# Reshaping a nanobody against a DUF924 protein

Our target is a DUF924 domain-containing protein from Pseudomonadota. The site we are looking at is mostly helical, with a nonpolar patch bordered by charged side chains and a loop that carries a tryptophan.

Here is the target, which may be one domain of the full protein: MTSAIDIPEWNAVLDFWFPERCRPDFDVRSHQEYWVWRMRGGADEEIVARFTETAEAAARDELGHWADDPHGRLALIIALDQFPRSIWRDRPT

And here is the starting nanobody: QVQLVESGGALVQPGGSLRLSCAASGFTSPILVMRWYRQAPGKEREWVAGMYANYPSTSYEDSVKGRFTISRDDARNTVYLQMNSLKPEDTAVYYCNVFSGRNYWGQGTQVTVSS

Residues are numbered sequentially along each chain, not by an antibody scheme. Every structure and outcome you will meet is a computed prediction, and none has been measured at the bench. All mutations are in the binder, and each mutant is built on the best design so far.

## P56D

We begin in CDR2 with P56D, at a proline that rests against the target's Thr93. This mutant is predicted to leave the binder about as able to bind as before. The aspartate only grazes Thr93, which suggests that the proline's contact is worth little here. We keep the starting design.

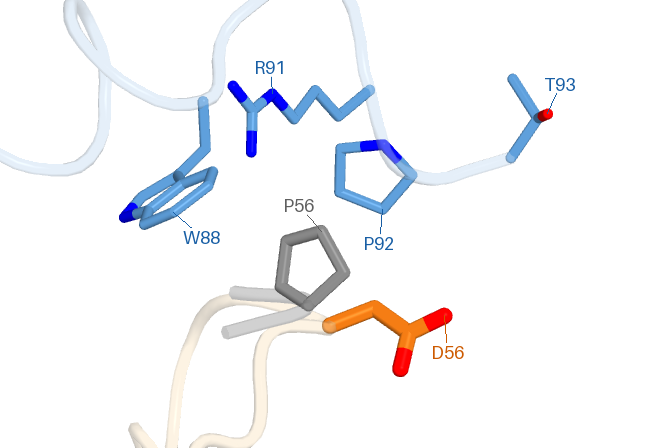
P56D beside target Trp88, Arg91 and Thr93, with the old side chain gray, the new one orange and target residues blue. Throughout, dashed lines are the polar contacts of just the one model drawn; the text follows the consensus of the predictions, so the two can differ.

## V33L/Y55G

In CDR1, Val33 touches target Leu80. In CDR2, Tyr55 lies against target Pro84, Arg85 and Trp88 and hydrogen-bonds to the backbone of Asp81. V33L/Y55G is computed to be unfavorable for binding, and we drop it. No reliable bound arrangement emerges. Glycine removes a whole ring and leucine adds bulk, so either could be responsible.

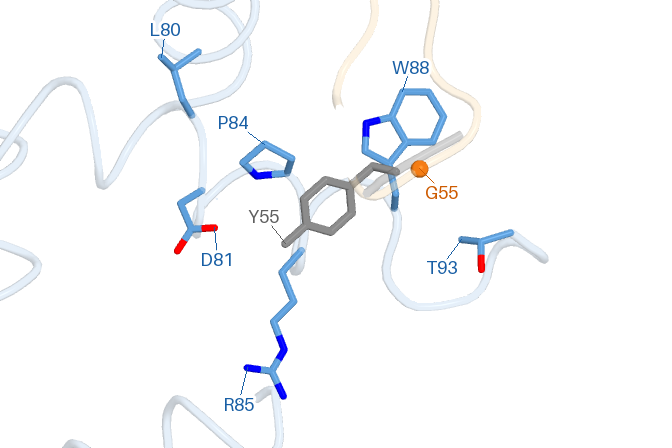
Y55G, overlaid on the earlier design's pose, with target Asp81, Pro84, Arg85 and Trp88.

## V33F

Now V33F alone puts a ring in place of the valine touching target Leu80. Judged against the best design so far, its predicted hold is looser, so valine stays. The complex is too uncertain to give us contacts, but there may be little room here, which would also fit the leucine mutant.

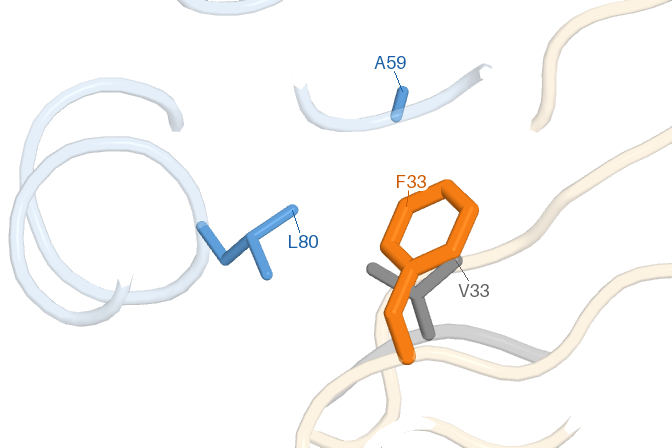
V33F with target Ala59 and Leu80.

## N54F

N54F replaces a CDR2 asparagine that has no steady contact with the target. The computed result is essentially no change in affinity. Phenylalanine just brushes target Asp81, while binder Arg35 picks up target Arg60 and binder Pro56 loses Thr93. The ring apparently finds little surface to cover, and we do not keep it.

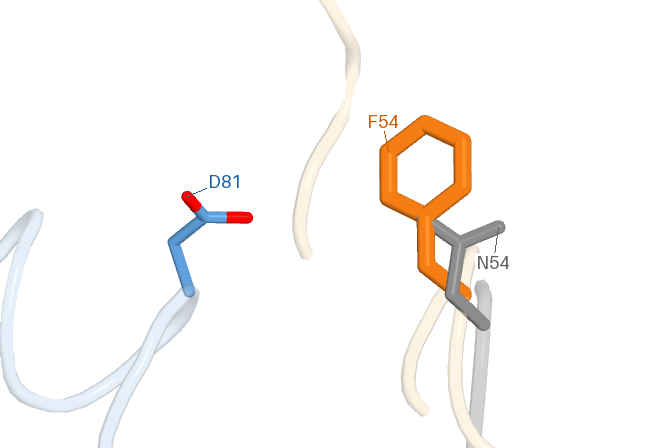
N54F with target Asp81.

## R35K

Arg35, in CDR1, forms a salt bridge with target Asp61 and hydrogen-bonds to the backbone of target Ala58 and Ala59. With R35K, the modelled grip loosens, and the binder cannot be placed with confidence. Lysine keeps the charge, so the likely loss is arginine's flat guanidinium group, which can donate hydrogen bonds to several partners across its width. Arginine stays.

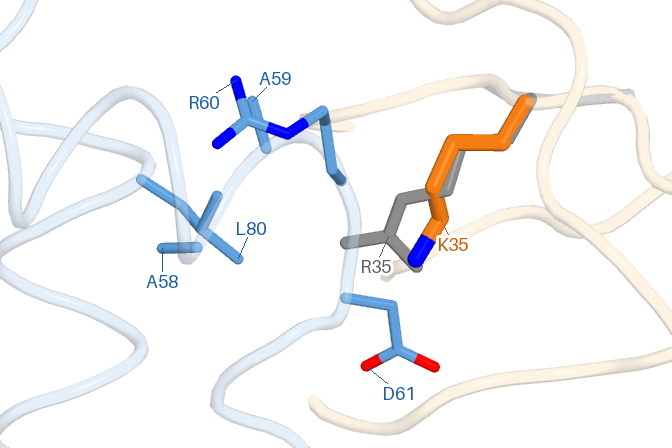
R35K, overlaid on the earlier design's pose, with target Ala58, Ala59 and Asp61.

## F99N/N103R

Over in CDR3, Phe99 covers target Leu76, Ile77 and Leu80, and Asn103 hydrogen-bonds to target Asp61. F99N/N103R is expected to leave the binder less able to bind, and we set it aside. We have no trustworthy structure to inspect. A small polar amide seems a poor partner for those aliphatic side chains, though the long arginine could contribute too.

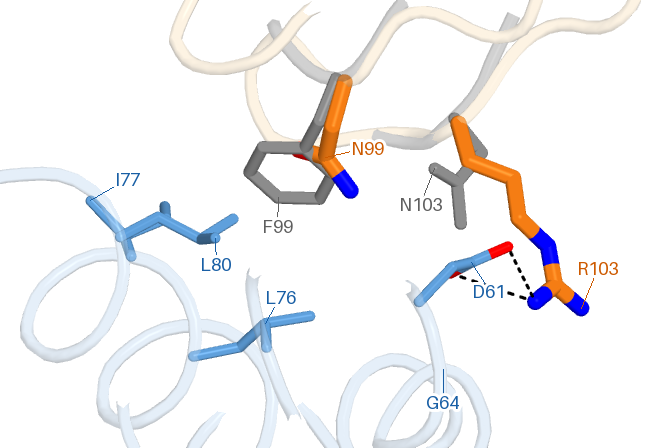
F99N/N103R with target Asp61, Leu76, Ile77 and Leu80.

## Y55H

Y55H returns us to the tyrosine that meets target Pro84, Arg85, Trp88 and the Asp81 backbone. The mutation is predicted to be unfavorable for binding and is not kept. Its contacts are uncertain, but histidine is smaller and more polar, so perhaps this spot needs more nonpolar surface than it offers.

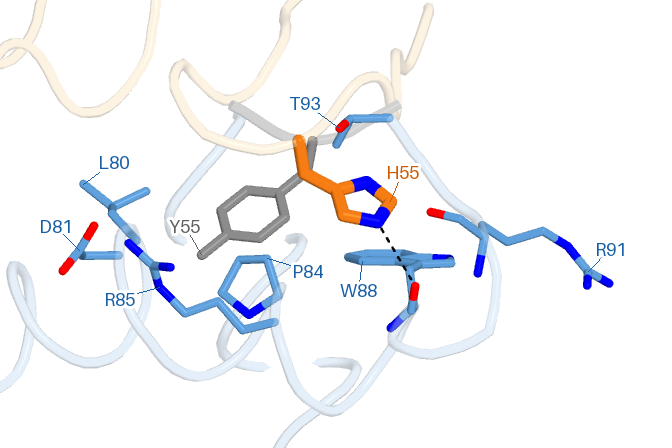
Y55H with target Asp81, Pro84, Arg85 and Trp88.

## Y52F/S57Y

Still in CDR2, Tyr52 hydrogen-bonds to the backbone of target Ala55 and touches Ala59 and Pro84, while binder Ser57 sits against target Trp88. Compared with the best design so far, the predicted hold of Y52F/S57Y is far firmer. We carry both mutations forward.

Phe52 gives up the hydrogen bond and nestles among target Ala55, Ala59, Leu80, Pro84 and Trp88. Tyr57 spans target Glu56, Ala59 and Trp88 and hydrogen-bonds to Arg60. Elsewhere, the binder's framework Tyr37 shifts its hydrogen bond from the target's Arg60 backbone to Asp61, and binder Asn54 and Pro56 reach target Thr93 and Arg91, respectively.

Plausibly, losing the hydroxyl lets one ring settle into nonpolar surroundings while the other covers surface that serine cannot reach. We cannot divide the credit between them.

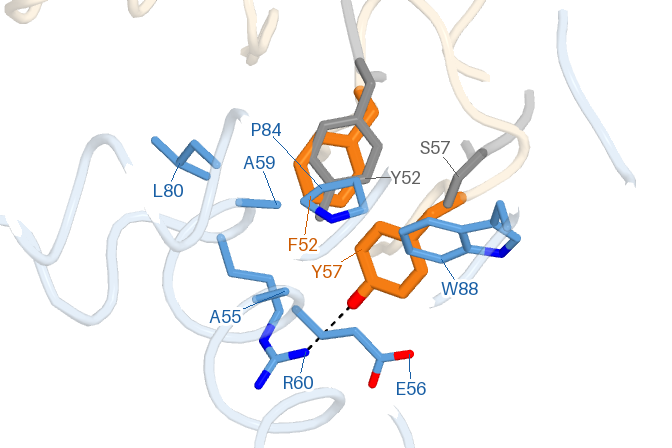
Y52F/S57Y with target Ala55, Glu56, Ala59, Arg60, Leu80, Pro84 and Trp88.

## R35Y/P56I

R35Y/P56I changes the arginine bonded to target Ala58, Ala59 and Asp61, and the proline now resting on target Trp88 and Arg91. The calculation gives a large loss in affinity, with no dependable placement of the binder, and we discard the pair. Tyrosine cannot form the salt bridge, and the lysine mutant gives us reason to suspect position 35, although isoleucine may add to the cost.

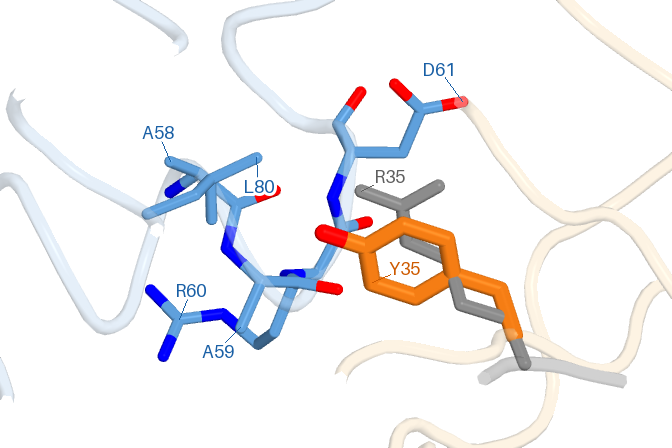
R35Y, overlaid on the earlier design's pose, with target Ala58, Ala59 and Asp61.

## N54H/Y55V

At this stage, binder Asn54 makes a backbone hydrogen bond to target Thr93, and Tyr55 lies on target Pro84, Arg85 and Trp88. With N54H/Y55V, the predicted grip tightens, and this becomes the best design so far.

His54 leans on target Arg85, Val55 keeps the tyrosine's packing partners, and binder Pro56 eases off Trp88. A compact nonpolar side chain seems sufficient at 55, offering something glycine and histidine may lack. Either mutation, though, could supply the gain.

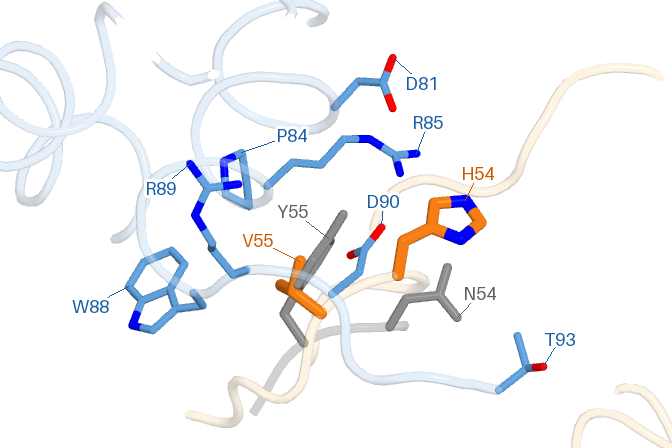
N54H/Y55V with target Pro84, Arg85, Trp88 and Thr93.

## F99M/N103H

F99M/N103H again alters the ring on target Leu76, Ile77 and Leu80 and the amide bonded to target Asp61. This mutant is predicted to leave the binder less able to bind, so we pass over it. Met99 retains only Leu80, His103 hardly reaches Asp61, and binder Val55 loses target Arg85. Binder Tyr37 gains packing against Asp61, but that apparently cannot make up for the thinner CDR3 contacts.

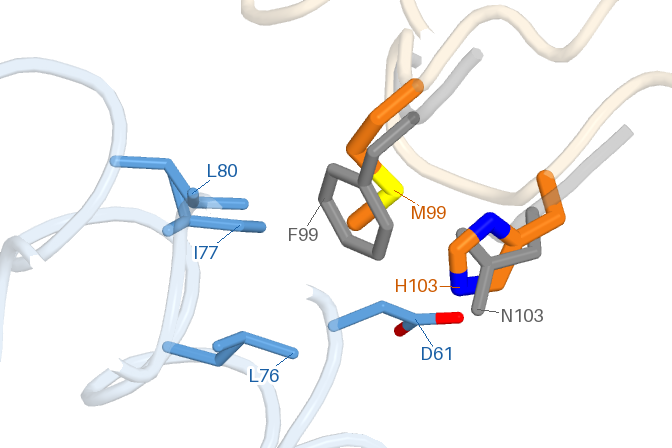
F99M/N103H with target Asp61, Leu76, Ile77 and Leu80.

## F52R/S59G

Binder Phe52 sits among target Ala59, Leu80, Pro84 and Trp88, whereas the binder's Ser59 only skims target Arg60. F52R/S59G is modelled as strongly unfavorable for binding and goes no further. The complex is poorly defined. Burying a charge in that nonpolar hollow is the likeliest problem, though glycine could also make the backbone more mobile.

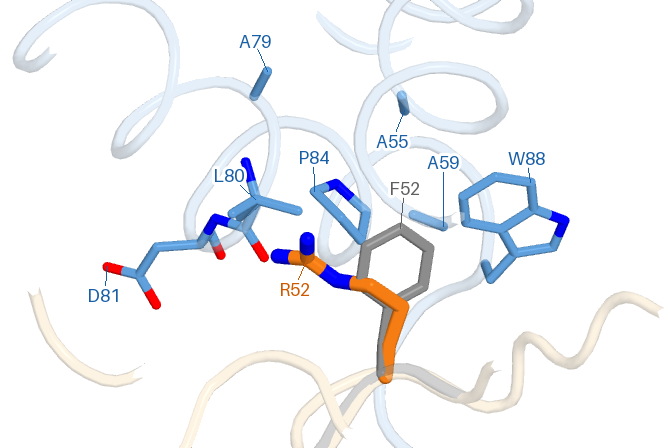
F52R, overlaid on the earlier design's pose, with target Ala59, Leu80, Pro84 and Trp88.

## F52W/Y57W

F52W/Y57W enlarges both the phenylalanine in that hollow and the tyrosine, which now contacts target Glu56 and Trp88. Against the best design so far, the computed hold is far looser, and neither mutation stays. Trp52 touches target Ala55, Ala59, Pro84 and Trp88 but misses Leu80. Trp57 keeps only Trp88, and binder Val55 loses target Arg85. The bigger rings probably fit less closely, though we cannot tell which matters more.

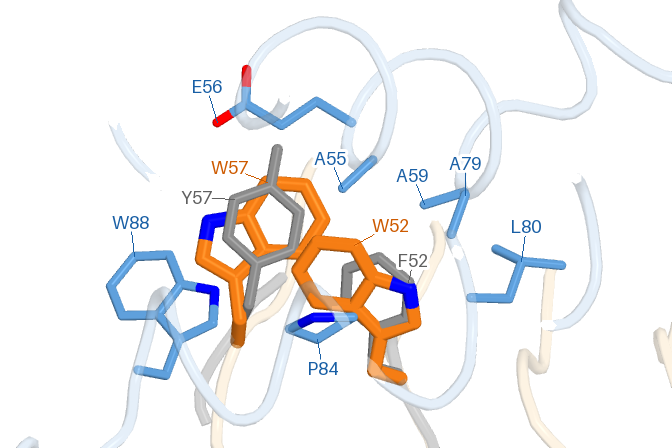
F52W/Y57W with target Glu56, Ala59, Leu80, Pro84 and Trp88.

## V55Y/Y57H

V55Y/Y57H restores tyrosine where valine touches target Pro84, Arg85 and Trp88, and replaces the ring lying on target Glu56 and Trp88. The prediction is a large loss in affinity, so we leave the pair behind.

Tyr55 hydrogen-bonds to the target's Asp81 backbone but loses Trp88. His57 hydrogen-bonds to Trp88 but loses Glu56. Binder Tyr37 also gives up its bond to target Asp61, and His54 its contact with target Arg85. The new hydrogen bonds seem not to repay these losses. Since Tyr55 is present in earlier best designs, His57 is a reasonable suspect, but no mutant isolates it.

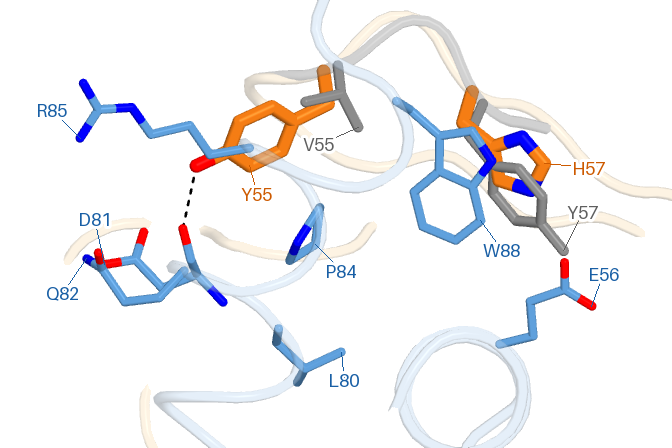
V55Y/Y57H with target Glu56, Asp81, Pro84, Arg85 and Trp88.

## P56D

We meet P56D again, with the proline now only brushing target Trp88, Arg89 and Arg91. The modelled grip tightens, and we keep the mutation. Asp56 merely grazes target Thr93, so the contacts do not explain the gain. Attraction to the nearby arginines or a freer backbone might help, but only in the remodelled loop, since the same mutation is neutral in the starting design.

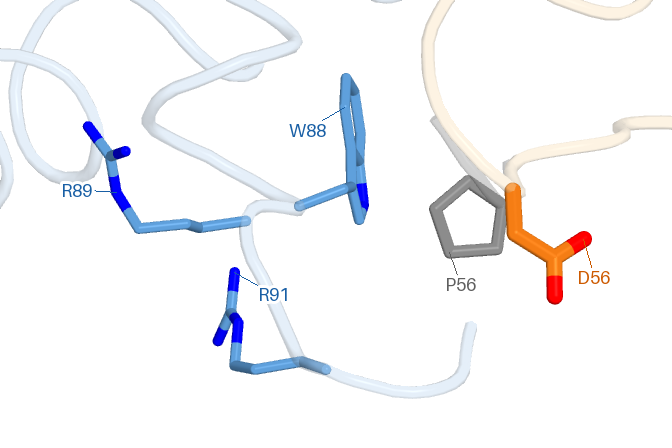
P56D with target Trp88, Arg89 and Arg91.

## H54N/G101V

Binder His54 rests on target Arg85, and Gly101 in CDR3 hydrogen-bonds through its backbone to target Arg73. H54N/G101V is expected to leave the binder about equally able to bind, and we do not adopt it.

Asn54 keeps Arg85 and adds hydrogen bonds to target Asp81 and the Thr93 backbone, while binder Val55 loses Arg85. Val101 preserves the bond to Arg73, which needs no side chain. Both positions look tolerant, unless opposing effects cancel.

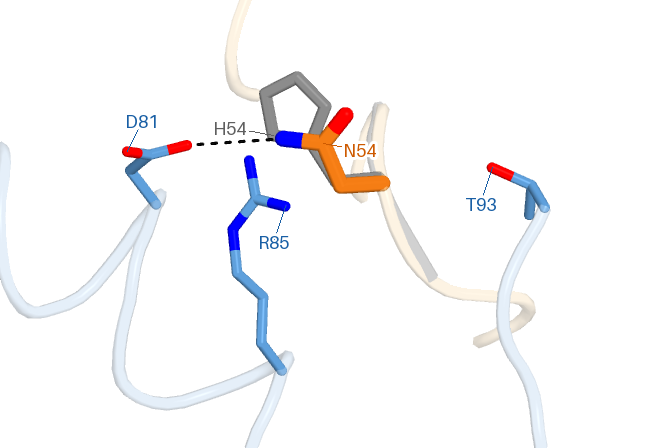
H54N with target Asp81, Arg85 and Thr93.

## Y52F/N54H/Y55V/P56D/S57Y

The best design overall carries these mutations. It is predicted to bind far better than the start, and its interface is modelled with confidence.

Here is its sequence: QVQLVESGGALVQPGGSLRLSCAASGFTSPILVMRWYRQAPGKEREWVAGMFAHVDYTSYEDSVKGRFTISRDDARNTVYLQMNSLKPEDTAVYYCNVFSGRNYWGQGTQVTVSS

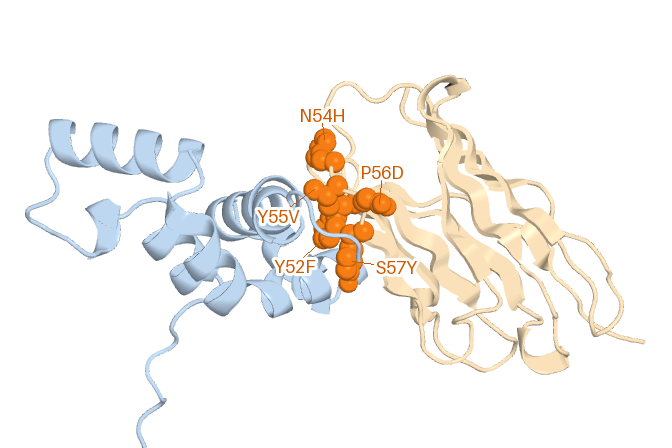
The whole final complex, with the target pale blue, the binder pale orange and side chains that differ from the start as orange spheres.

So what does this target want from a binder? The predictions favor a closely fitting nonpolar core around target Leu80, made by binder Leu32, a small Val33, and phenylalanines at 52 and 99. Beside it, they favor arginine at 35 to engage target Asp61 and the neighboring backbone. Binder Asn103 also bonds to Asp61, framework Tyr37 and Trp47 meet target Arg60, and the backbone at 101 meets target Arg73.

Toward target Pro84 and Trp88, the favored CDR2 combines valine at 55 with tyrosine at 57 and, once that loop is in place, aspartate at 56. Position 54 appears more permissive.

The predictions argue against replacing Arg35, enlarging Val33 or putting histidine at 55. With the caution that paired mutations require, they also argue against glycine at 55, a charge at 52, tryptophans at 52 and 57, histidine at 57, and giving up the ring at 99.